Side-chain changes in a nanobody designed against a DUF1292 protein

The starting design was a nanobody that sat with its third binding loop, CDR3, alongside a strand of its target, a DUF1292 domain-containing protein from Bacillales.

Target sequence: MANDERIVPVPQERLREVFGNEIELVSEHGSLDKFEIKAEFQLGPYVYAALQSSAMKKEQEVELFRVILTDNGEPQLETIEDDDEWELAAEAYDDLLFANDEMP

Starting nanobody: EVQLVESGGGLVQPGGSLTLSCAASGFVDSIVRMAWYRQAPGKKRELVAGVNSDGDTEYMDSVKGRFTISRDNAKNSVYLQMNSLRAEDTAVYYCAAEVLISPGLALVYWGQGTLVTVSS

All structures here were modelled, so every effect on binding is a prediction, not a measurement. Numbering runs sequentially along each chain, without an antibody scheme, and residues are the nanobody's unless marked as the target's.

In CDR3, A106 and V108 made backbone hydrogen bonds with target V26 and E24, respectively, as paired strands do. I101, L105, L107 and Y109 covered a hydrophobic patch of target F19, I23, L25, F65 and L77, and E98 rested on target V26. From the framework, Y37, R45 and W110 met target L32, L47 met target G30, and W110 hydrogen-bonded to target E24. F27 in CDR1 touched target T70, while E1 lay near the similarly charged target E74.

Round 1 combined L105->F, L107->Y and Y109->T in CDR3, and was predicted to be affinity-reducing. The leucines had shared target L25, and Y109 had lain against target F19. The variant could not be placed reliably on the target. Bulkier rings may have crowded the patch while threonine fell short of it, but the effects could not be separated.

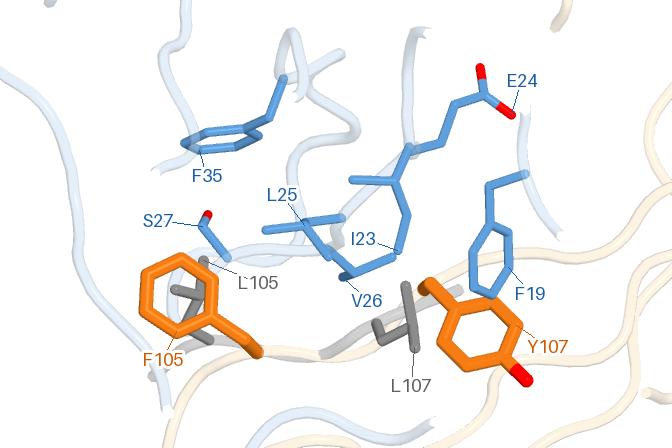
L105->F and L107->Y near target F19, I23 and L25, with old side chains in gray, new ones in orange and target residues in blue. Each close-up shows one of several predicted models, with close polar atoms joined by dashes; a bond that most other predictions lack is treated as absent in the text.

In round 2, predicted affinity after G104->N and A106->V was reduced. G104 had only grazed target V26, S27 and E28, and A106 had paired with target V26. No dependable binding position emerged, perhaps because larger side chains hindered the loop's approach to the strand.

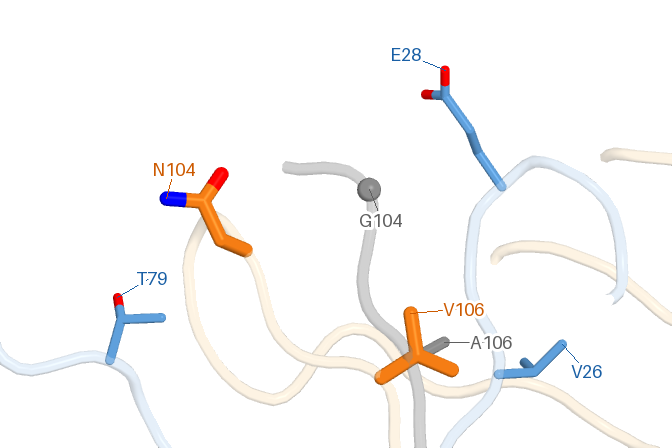
A106->V and G104->N, overlaid on the earlier pose, near target V26, E28 and T79.

Round 3 tried F27->T, E98->D and I101->Y, a set computed to be unfavorable for binding. The original residues had touched target T70, target V26 and the hydrophobic patch, respectively, and the variant's placement was uncertain. A large, polar-tipped tyrosine may have fitted poorly among target L25, F65 and L77, though it was not tested alone.

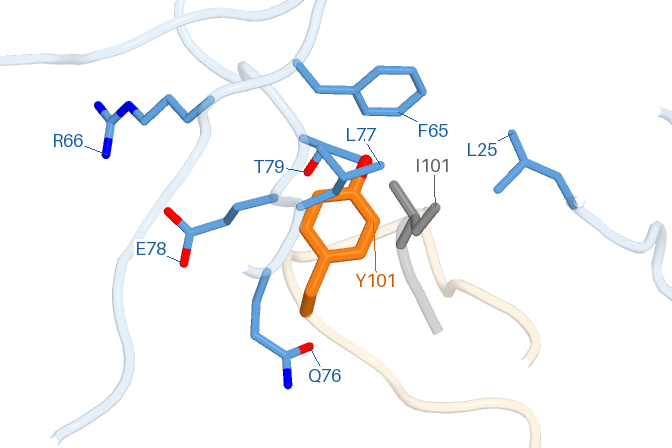
I101->Y, overlaid on the earlier pose, among target L25, F65 and L77.

Round 4 made V28->T and D29->S in CDR1, and was predicted to be strongly affinity-enhancing. Neither old residue had held a steady contact. T28 now hydrogen-bonded to target T70, leaned on target N72 and made a backbone hydrogen bond to target E74, while S29 hydrogen-bonded to target E74 and Q76. Small hydroxyl side chains plausibly suited this polar surface, and losing aspartate may have eased repulsion from target E74, although neither change was isolated.

Elsewhere, V2 settled against target E74 as E1 lost its close approach to that charge, and I101 reached target E78. F27 eased off target T70, and R45 off target L32. This variant replaced the start as the baseline, the design on which further changes were made.

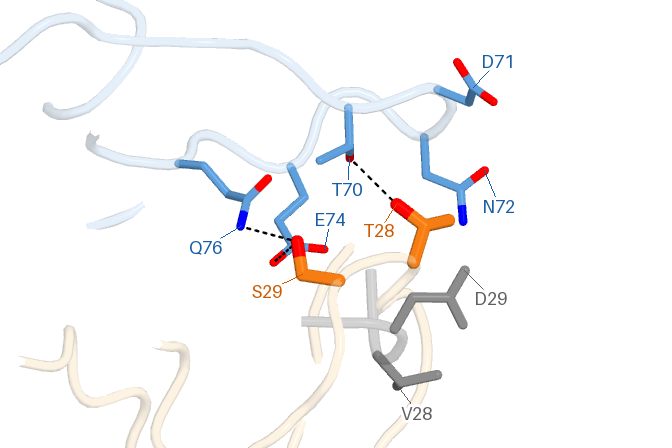
V28->T and D29->S near target T70, N72, E74 and Q76, with the old nanobody overlaid on the new pose.

In round 5, expected affinity after A106->V alone was greatly reduced. Alanine had paired its backbone with target V26, whereas the valine variant found no convincing fit. Branching so near the backbone may have disturbed that pairing.

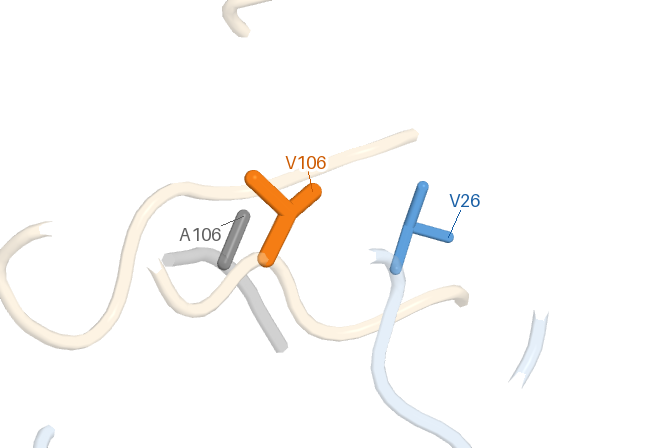
A106->V beside target V26.

Round 6 tested F27->T alone, which was modelled as highly unfavorable for binding. F27 had only brushed target E74 in the baseline, yet the complex became uncertain without it. The contacts did not explain this, though the ring may have supported the shape of CDR1.

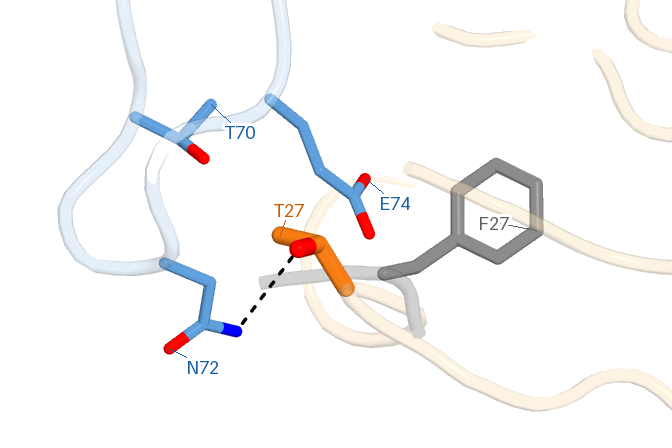
F27->T near target T70, N72 and E74.

Round 7 brought together E98->V, A106->V and Y109->K, and was predicted to be strongly affinity-reducing. E98 and A106 had met target V26, while Y109 had covered target F19 and hydrogen-bonded to the backbone of target P75. No trustworthy arrangement remained. Lysine was probably a poor substitute for the ring, but A106->V had already caused a large predicted loss by itself.

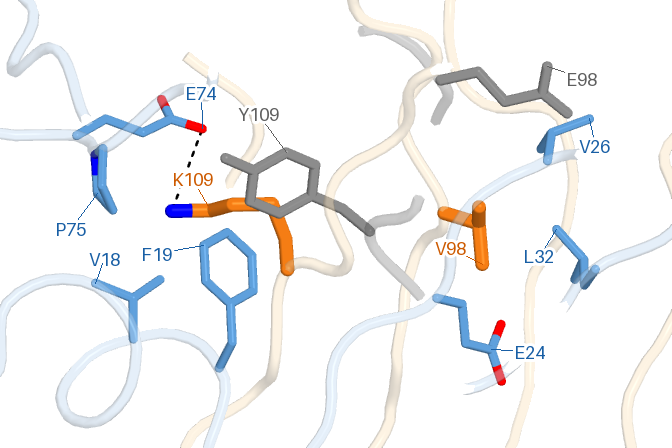
Y109->K and E98->V near target F19, V26 and P75.

In round 8, computed affinity after L107->Y was sharply reduced. Tyrosine touched target F19, I23 and L25, just as leucine had. Contacts shifted elsewhere: E1, Y37 and I101 gained interactions with target N72, G30 and T79, respectively, while V2, S29 and I101 lost theirs with target E74, Q76 and E78. The larger ring may have fitted only by nudging the whole nanobody.

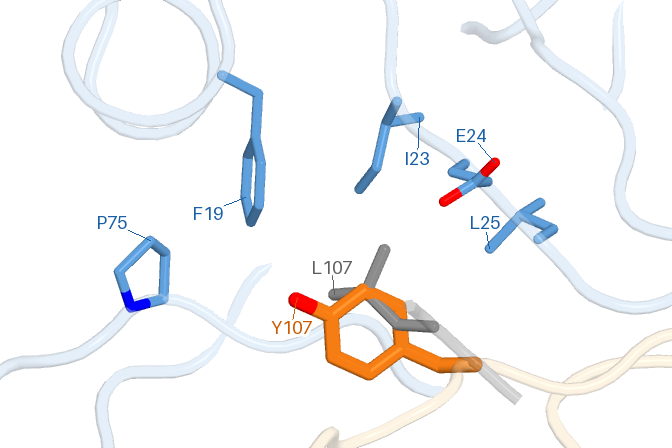
L107->Y against target F19, I23 and L25.

Round 9 introduced G104->R, which was predicted to be unfavorable for binding. Arginine kept the backbone hydrogen bond that glycine made with target E28 in the baseline, and added packing and a salt bridge there. However, I101 came away from target L25 and E78, and S29 lost its bond to target Q76. The new charge pair apparently did not repay those losses.

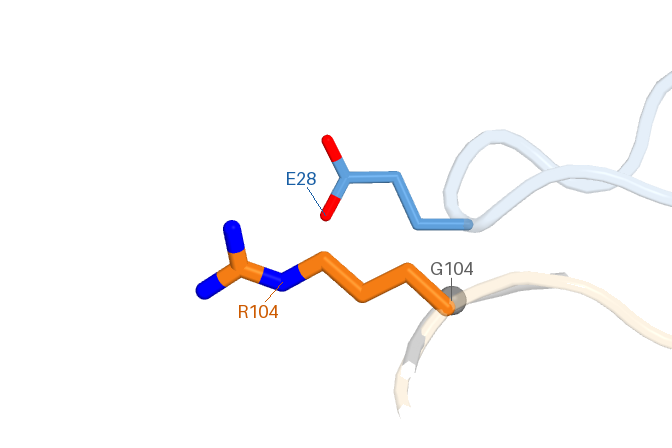
G104->R beside target E28.

Round 10 paired L105->F with A106->D, and was modelled as strongly affinity-reducing. D106 preserved the backbone bond to target V26. F105 retained leucine's contact with target L25 but not with target F65, and I101 slipped off target L25. Poorer coverage of the patch, a new negative charge near an acidic strand, or both could have been responsible.

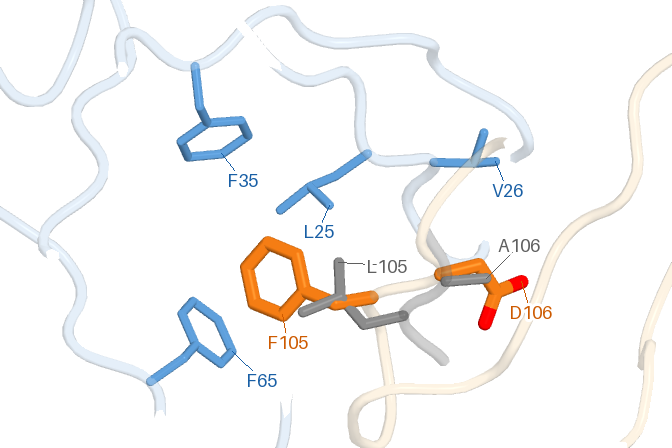
L105->F and A106->D near target L25, V26 and F65.

In round 11, predicted affinity after T28->I, E98->R and G104->N was greatly reduced. T28 had hydrogen-bonded to target T70, E98 had rested on target V26, and G104 had paired with target E28. The variant had no reliable placement. Isoleucine lacked threonine's hydroxyl and asparagine lacked glycine's flexibility, but no single change could be blamed.

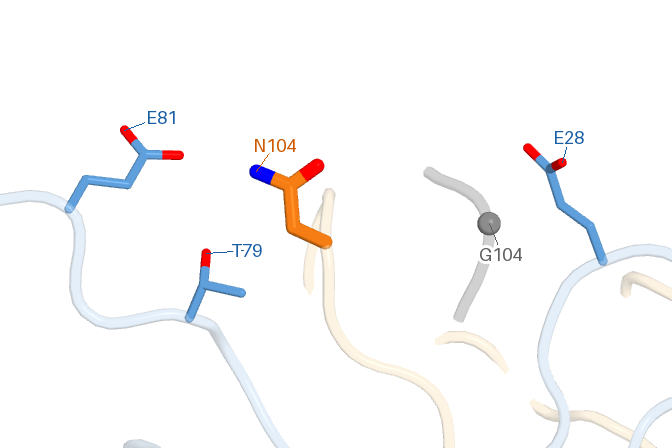
G104->N, overlaid on the earlier pose, near target E28, T79 and E81.

Round 12 combined S29->R, S102->T and V108->Y, which together were computed to be highly unfavorable for binding. S29 had bonded to target E74 and Q76, S102 had skimmed target T79, and V108 had sat across target E24 and V26. The new complex was too uncertain to read. Arginine and tyrosine may each have needed more room than was available.

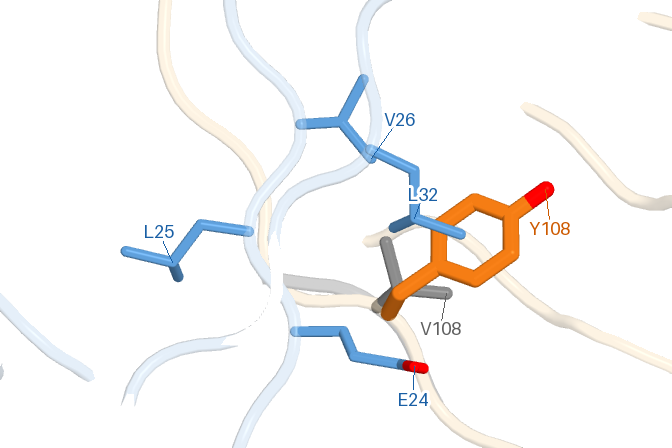
V108->Y near target E24, V26 and L32.

Round 13 made S29->T, E98->F and A106->L, and was predicted to be strongly affinity-reducing. T29 kept the bonds to target E74 and Q76 and added packing on the latter, while F98 and L106 maintained the existing contacts with target V26. Only the contact between I101 and target L25 disappeared, as it had in rounds 9 and 10. That hinted at a displaced loop without fully explaining so large a drop.

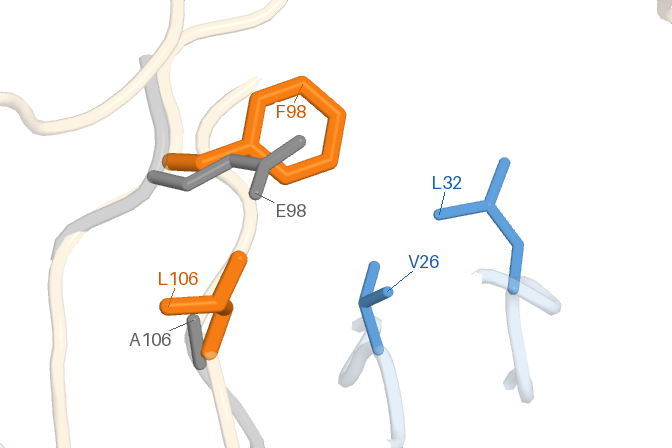
A106->L and E98->F near target V26 and L32.

In round 14, expected affinity after S29->G, A106->V and V108->A was sharply reduced, and no settled fit emerged. Glycine removed the hydroxyl that had faced target E74 and Q76, and alanine offered less surface to target E24 and V26. Their costs were unknown, however, because A106->V was again present.

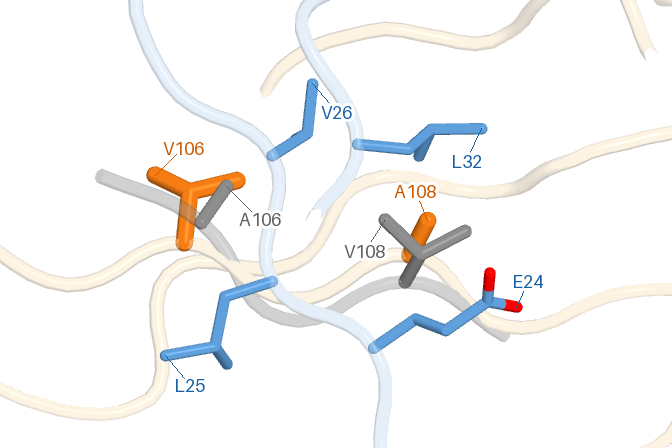
A106->V and V108->A, overlaid on the earlier pose, near target E24, V26 and L32.

Round 15 tested V99->I in CDR3, which was predicted to be favorable for binding. Both side chains lay against target Q76, so no new partner explained the gain. The extra carbon may have filled the space more snugly. I99 was carried into the baseline.

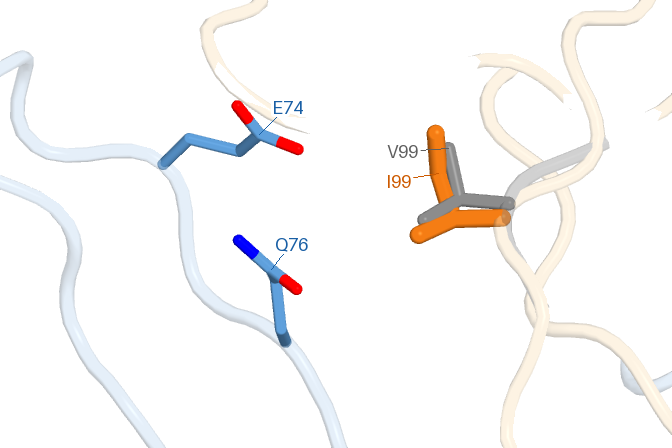
V99->I near target E74 and Q76.

Round 16 tried S29->K, I101->L and L107->V, and was computed to be strongly affinity-reducing. S29 had bonded to target E74 and Q76, I101 had met target L25, F65, L77 and E78, and L107 had met target F19, I23, L25 and L77. The variant could not be positioned with confidence. Both CDR3 replacements were still hydrophobic, so shape may have mattered, although the lysine could also have contributed.

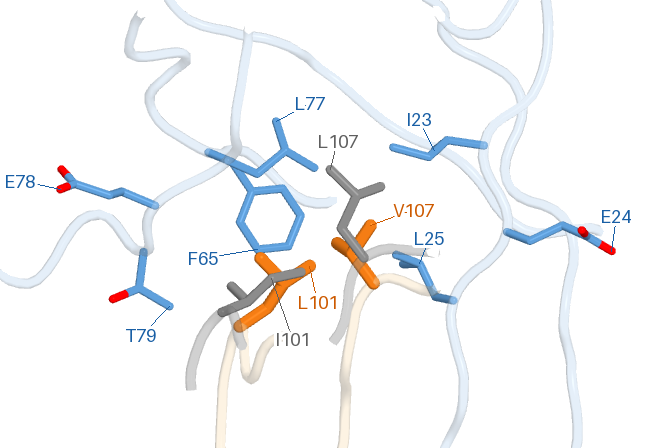
I101->L and L107->V among target I23, L25, F65 and L77.

In round 17, predicted affinity after S29->F, I99->V and A106->G was improved. F29 gave up serine's hydrogen bonds and held no steady contact, V99 still touched target Q76, and G106 kept the backbone pairing with target V26. T28 lost its packing on target N72 and its backbone bond to target E74, while E1 gained a backbone bond to target E74 and L47 reached target H29.

Glycine may have let the loop lie more comfortably along the strand, which would fit the poorer predictions for every variant with a residue larger than alanine at 106. It was not tested alone, though, and the contacts offered no clear explanation. All three changes entered the baseline, undoing the change from round 15.

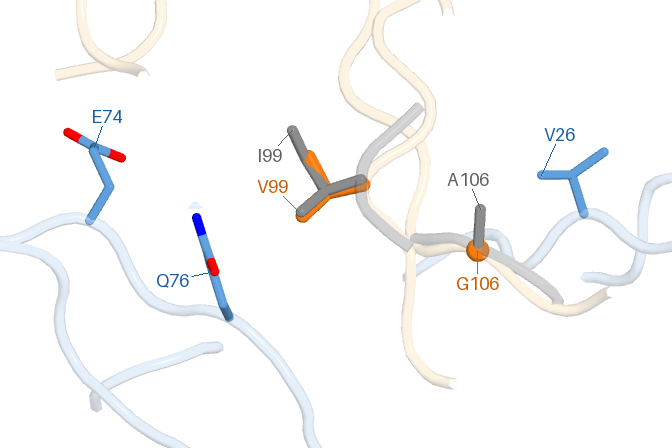
A106->G and I99->V near target V26, E74 and Q76.

Round 18 introduced V108->L, which was modelled as highly unfavorable for binding. Leucine kept valine's backbone bond to target E24 and its packing on target E24 and V26, and also reached target L32. Meanwhile, L47 and the CDR2 residue E58 both lost contact with target H29. The longer side chain may have wedged that part of the interface apart.

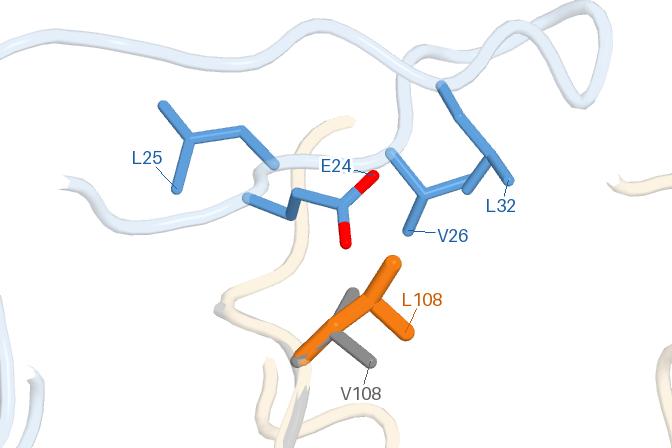
V108->L near target E24, V26 and L32.

The best design overall came from round 17, with predicted binding far better than that of the start. Its net changes were V28->T, D29->F and A106->G.

Final nanobody: EVQLVESGGGLVQPGGSLTLSCAASGFTFSIVRMAWYRQAPGKKRELVAGVNSDGDTEYMDSVKGRFTISRDNAKNSVYLQMNSLRAEDTAVYYCAAEVLISPGLGLVYWGQGTLVTVSS

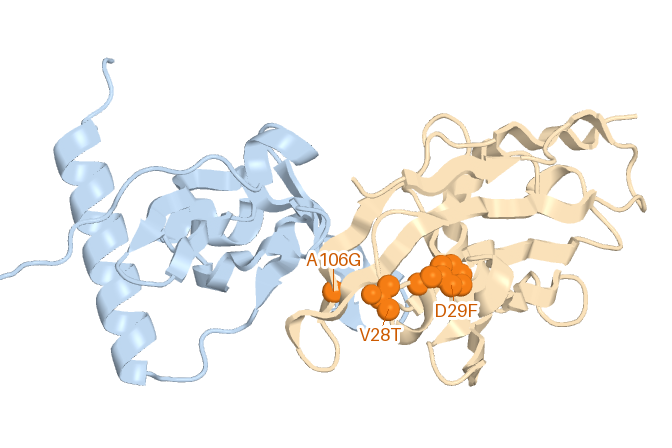
The whole final complex, with the target in pale blue, the nanobody in pale orange and side chains that differ from the start as orange spheres.

The predictions favored a binder that paired its backbone with target E24 and V26, using valine at 108 and a very small residue, glycine or alanine, at 106. Beside that pairing, they favored aliphatic I101, L105 and L107 over the patch around target L25, with aromatic Y109 on target F19. Valine or isoleucine at 99 met target Q76, with isoleucine preferred in the direct comparison. E98 on target V26, along with Y37, R45, L47, E58 and W110 around target E24 and H29 to L32, extended the interface.

Near target N72 and E74, where E1, V2 and G26 made the final backbone bonds, the predictions favored keeping F27 and combining T28 with uncharged serine or phenylalanine at 29, though hydrogen bonds from 29 were dispensable. They disfavored valine at 106 and extra bulk at 104, 107 or 108, even when the larger side chain kept its contacts or added a salt bridge.